A glutamate on one helix of the target, a stress-response A/B barrel domain-containing protein, stood out in the starting complex: three side chains of the nanobody met it, one each through a hydrogen bond, a salt bridge and simple packing. All structures and binding effects here were computed, not measured.

Target sequence: MGVLTRGVEFHHVAREVRCKWSMDDDKASLQAAQQLLAEHLAELKGVDGVVSVQRVVCGGCRDFKIITKVNADKFGAFEADGFAGEAAFLDKLGAVSGLSHVETQTYTLEDM

Starting nanobody: QVQLVESGGGLVQAGGSLRLSCAASGSIDSIYVMGWYRQAPGKERELVAAIIMVDDRTYYADSVKGRFTISRDNAKNTVYLQMNSLKPEDTAVYYCAAYDERSLRRYWGQGTQVTVSS

This is the structural model for those sequences.
């Protein structure tokens, strides 16, 4: 359990990978992003302390996001190891025509 | 682009100490984490120790806690691994690694051999 301030505790930290996809070519870039996730998924799920790996797709805003939720006491190891091959995954995303704005973010994430 | 150069490996008797150095050069201002991995023959490469560059938070594998200490210099471009109470099972090639948050790339050094004799 961690504490950001009085009354704001957390048990989980999440690492998000995100990008924008394109409507071009019958949404081919979205399909490619989903396939790359499928190939990376076992690596993410193998992380000690992982609670869930969630995929977000926004049709209107064109977001594609992967949220890896990890127990707070295990997040340090995940972070120190470079997020389970994240660099290679990001390189693959960046090579897909129609994907853009490849970004990452870390935040606490709690079910309320 | 980031270049990493390890030094300090060698042969040492069990119970002895070594200090590894990793000098980083190039576009290093956005390196998020630096650390040490090791790979013994026939085994997978494993994370040994890491330091988060913004706040010096450290991580250690259970097998080295209390024996190894990761640190960095005041210029923050060289990372050290102080290895004390060395055991034969610590024998491996030790690799420095860095993850750069701006380029989203991981960089590796060429490795330095550490051999611990019984």
């Amino acid at each position: 359990m961690g504490v950001l301030t009085r009354g704001v505790e957390f048990h989980h930290v999440a690492r998000e990978v995100r990008c924008k996809w394109s409507m071009d070519d019958d949404k081919a870039s979205l399909q490619a992003a989903q396939q790359l996730l499928a190939e990376h998924l076992a690596e993410l799920k193998g992380v000690d302390g992982v609670v869930s790996v969630q995929r977000v797709v926004c049709g209107g805003c064109r977001d594609f996001k992967i949220i890896t939720k990890v127990n707070a006491d295990k997040f340090g190891a995940f972070e120190a190891d470079g997020f389970a091959g994240e660099a290679a995954f990001l390189d693959k995303l960046g090579a897909v025509s129609g994907l853009s704005h490849v970004e990452t973010q870390t935040y606490t994430l709690e079910d309320m | 682009q980031v270049q990493l150069v390890e030094s300090g490996g060698g042969l040492v008797q069990a119970g002895g100490s070594l200090r590894l150095s990793c000098a980083a050069s190039g576009s290093i201002d956005s390196i998020y984490v630096m650390g040490w991995y090791r790979q013994a023959p026939g085994k997978e490469r494993e994370l040994v120790a890491a330091i988060i560059m913004v706040d010096d938070r450290t991580y250690y594998a259970d097998s080295v806690k209390g024996r190894f200490t990761i640190s960095r210099d005041n210029a923050k471009n060289t990372v050290y691994l102080q290895m004390n109470s060395l055991k034969p099972e610590d024998t491996a090639v030790y690799y420095c690694a860095a993850y750069d948050e701006r380029s989203l790339r991981r960089y590796w050094g060429q490795g330095t051999q550490v051999t611990v004799s019984s």

That glutamate was E79, counting sequentially along each chain rather than by an antibody scheme. The nanobody's CDR1 and CDR2 gathered around it, framework residues met the target's A80 and D81, and CDR3 reached across D81, F83, E86, A87 and L90. Each variant was built on the best design so far, the current lead, and all mutations were in the binder.

## Y to V at position 32

Incorporating Y to V at position 32 was predicted to reduce affinity sharply. This CDR1 tyrosine had hydrogen-bonded to the target's E79 and lain against both E79 and F83. The variant could not be placed reliably, plausibly because valine offered neither the ring nor the hydroxyl.

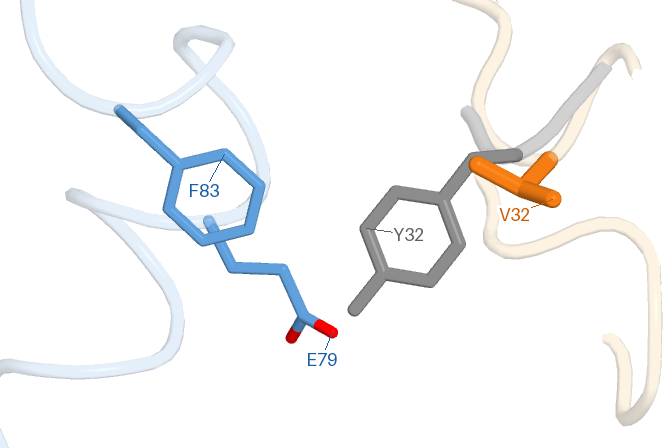
Y to V at position 32 overlaid on the earlier pose, with the old side chain gray, the new one orange and target residues E79 and F83 blue. Here and below, any dashes link polar atoms that lie close in one sampled model; only those that persist from model to model count as bonds in the text.

## Y to G at position 59

For Y to G at position 59, expected binding was far weaker than the current lead's. The CDR2 tyrosine had covered the target's A77 and A80, whose small side chains let a ring approach the helix closely. No convincing complex emerged with glycine, which removed that cover and may also have loosened the backbone.

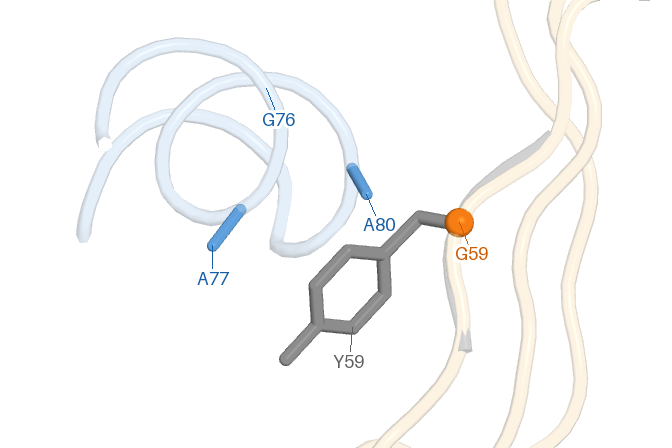
Y to G at position 59 on the earlier pose, beside target G76, A77 and A80.

## Y to R at position 99

The variant with Y to R at position 99 seemed, in the prediction, to bind much less strongly than the current lead. Y99 in CDR3 had rested against the target's F83 and A87 while hydrogen-bonding to E86. Arginine could in principle pair with that glutamate, but its binding geometry was uncertain, suggesting that charge was no substitute for the tyrosine's fit.

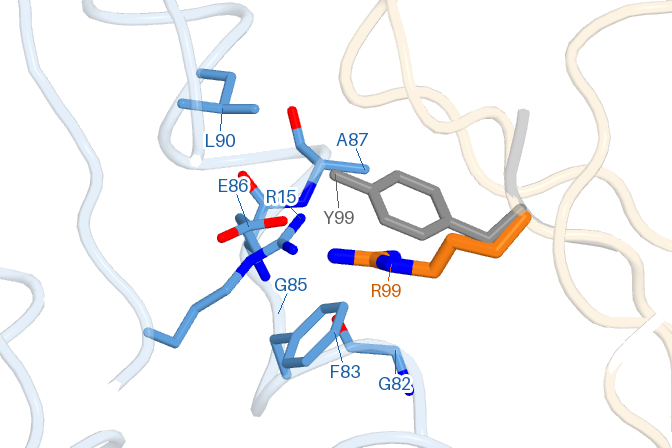
Y to R at position 99 on the earlier pose, near target F83, E86 and A87.

## V to L at position 33

Our model estimated that V to L at position 33 greatly diminished binding. V33 in CDR1 had only grazed the target's E79 and A80, so its contacts did not explain so large a loss. A longer side chain may have crowded its neighbours, though there was no dependable structure to check.

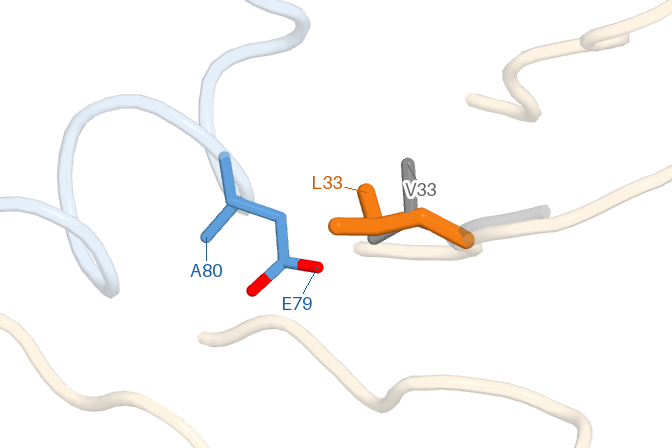
V to L at position 33 on the earlier pose, with target E79 and A80.

## Positions 52, 104 and 105

With I to L at position 52, L to I at position 104 and R to Y at position 105, the binder was predicted to hold the target far less firmly. I52 in CDR2 had leaned on the target's E79. In CDR3, L104 had met the target's L90, and R105 had just brushed A87 and D91. No clear binding mode remained, and this variant alone could not apportion the loss.

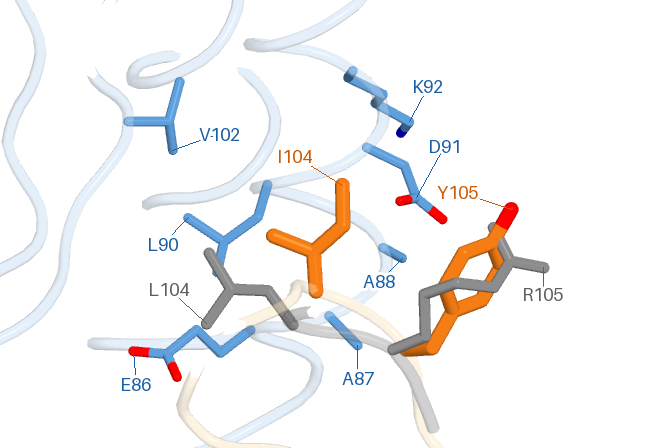
L to I at position 104 and R to Y at position 105 on the earlier pose, near target A87, L90 and D91.

## R to K at position 106

Introducing R to K at position 106 was predicted to boost affinity. Both side chains hydrogen-bonded from CDR3 to the backbone of the target's D81, so the contacts did not account for the gain. Perhaps lysine's compact charged tip fitted more easily there. This variant became the current lead.

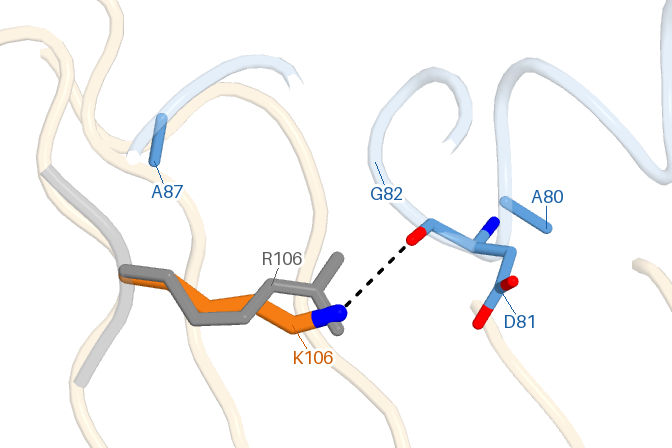
R to K at position 106, with target A80, D81, G82 and A87.

## Positions 32, 52 and 59

For the combination of Y to R at position 32, I to L at position 52 and Y to F at position 59, binding was expected to fall far below the current lead's. The first two mutations altered partners of the target's E79, while the third took the hydroxyl off the ring covering A77 and A80. The complex was poorly defined, and any of the three could have contributed.

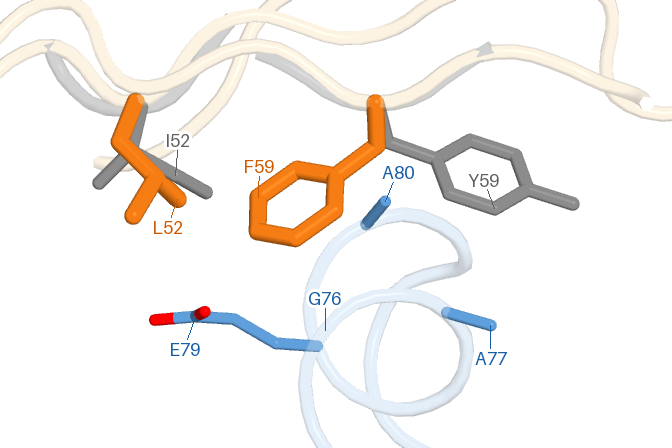
Y to F at position 59 and I to L at position 52 on the earlier pose, near target A77, E79 and A80.

## Y to F at position 32

The Y to F variant at position 32 appeared in the model to bind far less strongly than the current lead. Phenylalanine kept the ring that had met the target's E79 and F83, dropping only the hydroxyl, yet no trustworthy arrangement was found. That pointed to the hydrogen bond with E79 as an important part of the tyrosine's contribution.

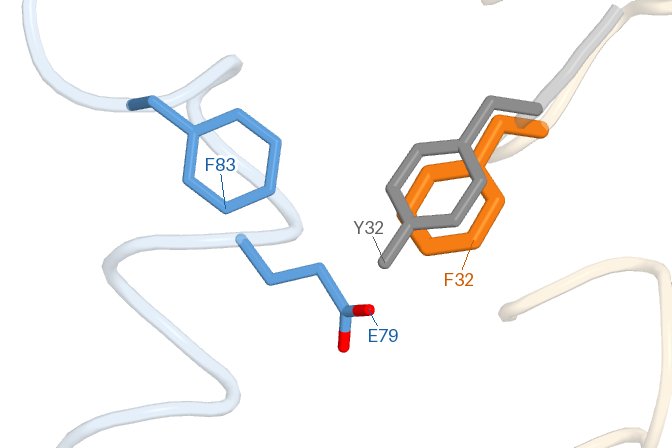
Y to F at position 32, beside target E79 and F83.

## I to L at position 52

By our model's estimate, I to L at position 52 severely diminished binding on its own. Isoleucine had sat against the target's E79, whereas the leucine variant had no reliable placement. The two are isomers, so the position of the branch probably mattered. This mutation might have been enough to sink both earlier combinations that contained it.

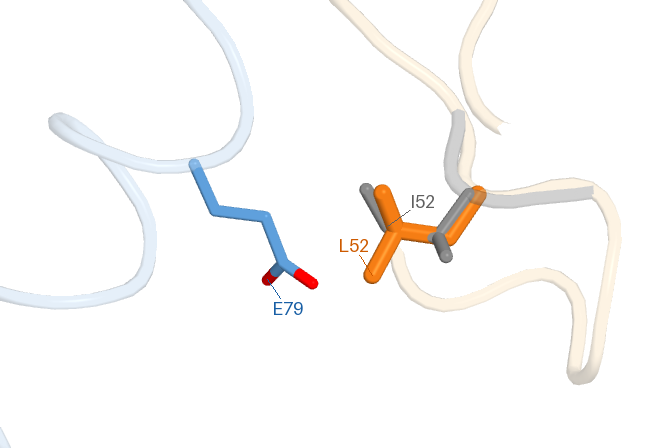
I to L at position 52 on the earlier pose, next to target E79.

## R to T at position 57

With R to T at position 57, the modelled binder held the target much less firmly. R57 in CDR2 had supplied the salt bridge to the target's E79. Short, neutral threonine could not provide that pairing, a likely reason why the variant yielded no credible complex.

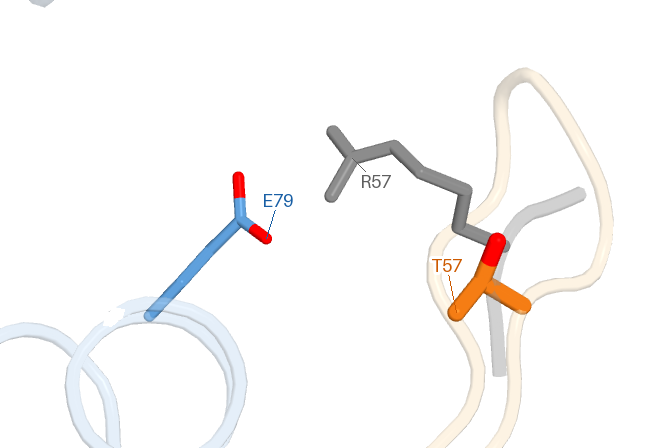
R to T at position 57, with target E79.

## K to Q at position 106

Incorporating K to Q at position 106 was expected to reduce affinity steeply. Lysine had donated a hydrogen bond to the backbone of the target's D81. Glutamine can donate one too, but it left the binding mode unresolved. Since both arginine and lysine had supported a complex, positive charge near this acidic stretch probably helped.

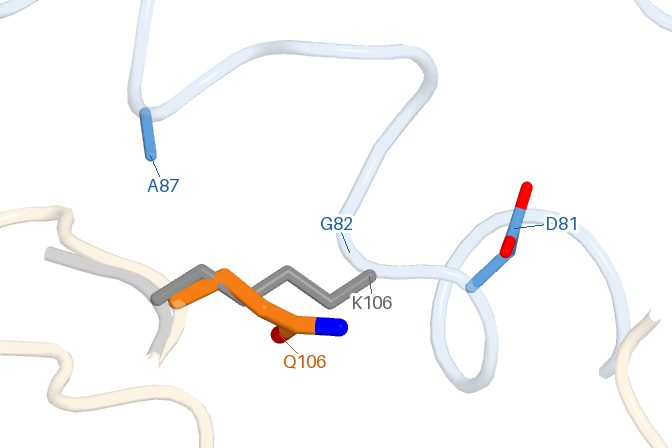
K to Q at position 106 on the earlier pose, near target D81, G82 and A87.

## L to F at position 104

For L to F at position 104, expected binding was stronger than the current lead's. Leucine had packed against only the target's L90, while phenylalanine kept that contact and reached V102 and T104. The larger ring apparently covered more of the mostly nonpolar surface between helix and strand. The binder's K106 also gained a salt bridge to the target's D81. The mutation was carried forward alongside K106.

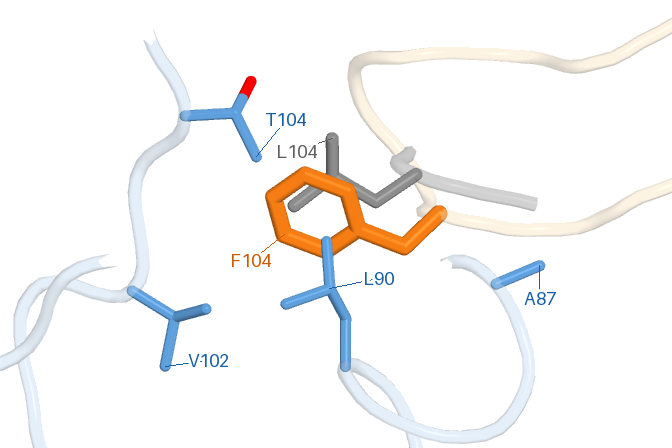
L to F at position 104, among target A87, L90, V102 and T104.

## Positions 34, 54 and 105

A variant with M to V at position 34, V to I at position 54 and R to K at position 105 seemed, as computed, to bind more strongly than the current lead. Positions 34 in CDR1 and 54 in CDR2 had no persistent contact with the target before or after, and K105 skimmed the target's A87 and D91 as arginine had. The contacts left the gain unexplained, and no single mutation could be credited. All three joined the current lead.

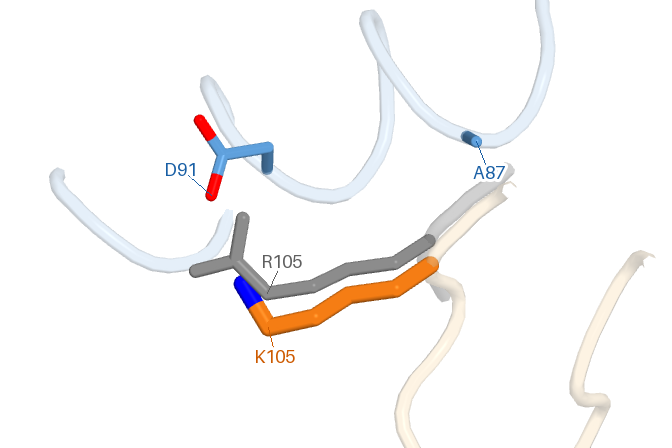
R to K at position 105, with target A87 and D91.

## Y to D at position 32

Our model estimated a large loss of binding from Y to D at position 32. Aspartate gave up the tyrosine's packing against the target's E79 and F83, and replaced a hydrogen-bond donor with a negative charge likely to repel E79. Like the other substitutions here, it produced no well-defined complex.

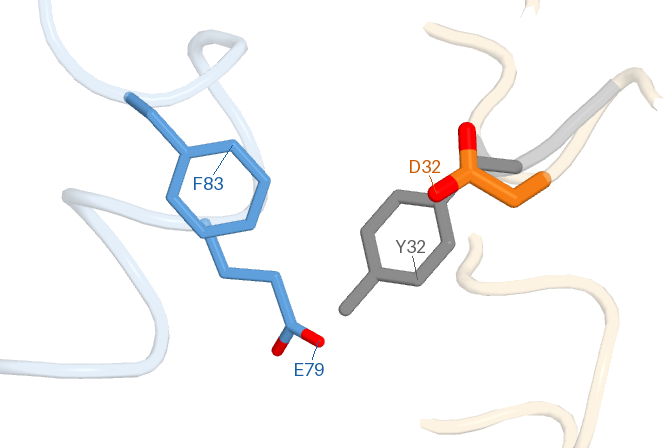
Y to D at position 32 on the earlier pose, beside target E79 and F83.

## Positions 33, 57 and 104

With V to Y at position 33, R to H at position 57 and F to I at position 104, the binder's predicted hold was far weaker. In the current lead, V33 now rested on the target's A80, R57 paired with E79, and F104 covered L90, V102 and T104. Crowding by tyrosine, histidine's mostly neutral state and isoleucine's shorter reach were all plausible causes, but they came together and the variant's placement was uncertain.

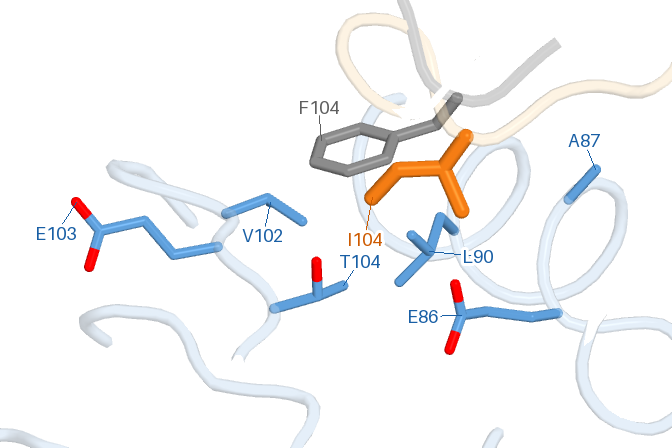
F to I at position 104 on the earlier pose, near target L90, V102 and T104.

## Y to N at position 99

Introducing Y to N at position 99 was predicted to cut affinity heavily. The tyrosine had been lying against the target's F83, E86 and A87, still hydrogen-bonded to E86. Asparagine gave no dependable pose. Although polar, it was probably too short to reach the glutamate and too small to replace the ring.

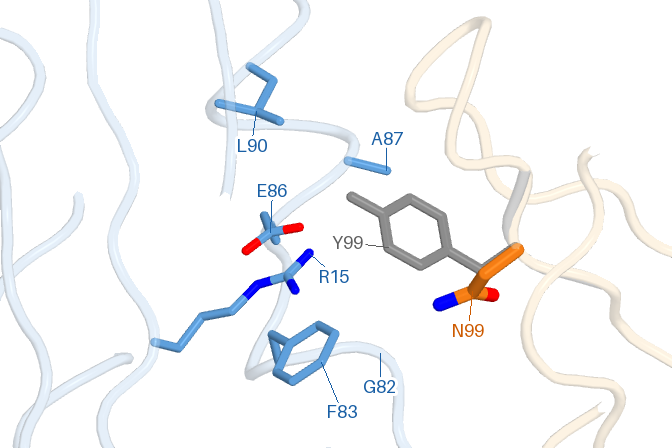
Y to N at position 99 on the earlier pose, with target F83, E86 and A87.

## Y to M at position 99

For Y to M at position 99, binding was expected to be much weaker than the current lead's. Methionine offered nonpolar bulk for the target's F83 and A87, but no flat ring and no donor for E86, and the complex again went unresolved. Together with arginine and asparagine, it suggested that this site wanted packing and hydrogen bonding from one side chain.

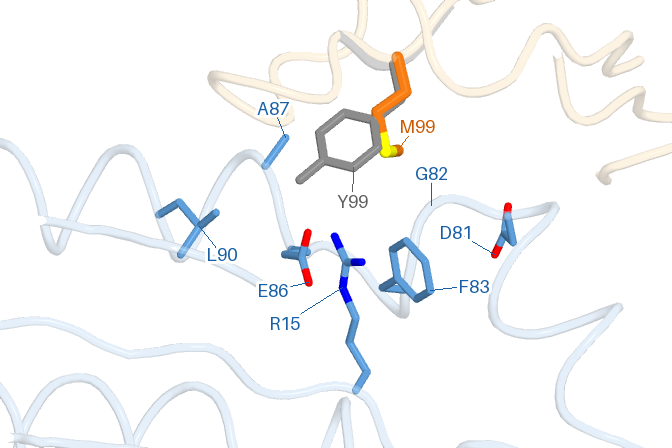
Y to M at position 99 on the earlier pose, near target F83, E86, A87 and L90.

## The final design and the target's preferences

The best design overall was: QVQLVESGGGLVQAGGSLRLSCAASGSIDSIYVVGWYRQAPGKERELVAAIIMIDDRTYYADSVKGRFTISRDNAKNTVYLQMNSLKPEDTAVYYCAAYDERSFKKYWGQGTQVTVSS

It differed from the start at V34, I54, F104, K105 and K106. Its predicted binding was far better than the starting nanobody's, with moderate confidence in the modelled interface.

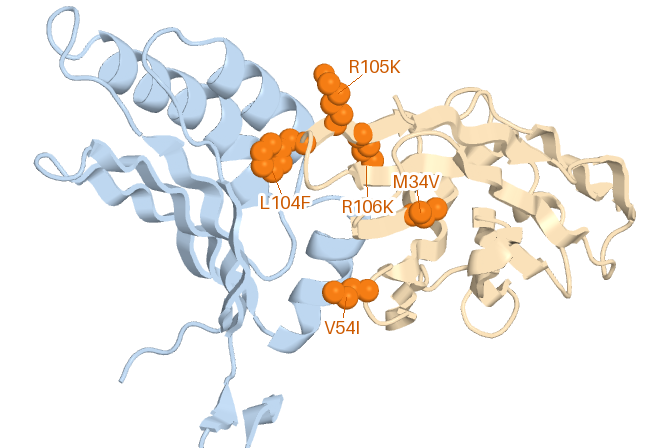
The whole final complex, with the target pale blue, the binder pale orange and side chains that differ from the start as orange spheres.

The predictions favored a binder that surrounded the target's E79 with a tyrosine at position 32, an isoleucine at 52 and an arginine at 57. Beside these, they favored a compact valine at 33 and the ring of Y59 over the target's A77 and A80. The binder's Y37, L47 and A50 completed the contacts with the target's A80 and D81, but were never varied.

In CDR3, the preferred residues were tyrosine at 99 for the target's F83, E86 and A87, phenylalanine at 104 for L90, V102 and T104, and a positive side chain, best of all lysine, at 106. That lysine kept its hydrogen bond to the backbone of the target's D81 in the final model, although the salt bridge was no longer seen.

The predictions argued against shrinking the aromatics, removing the positive charges at 57 and 106, or enlarging position 33. They also warned against assuming that conservative swaps were safe near the target's E79, where losing one hydroxyl or moving one methyl branch carried a large predicted cost.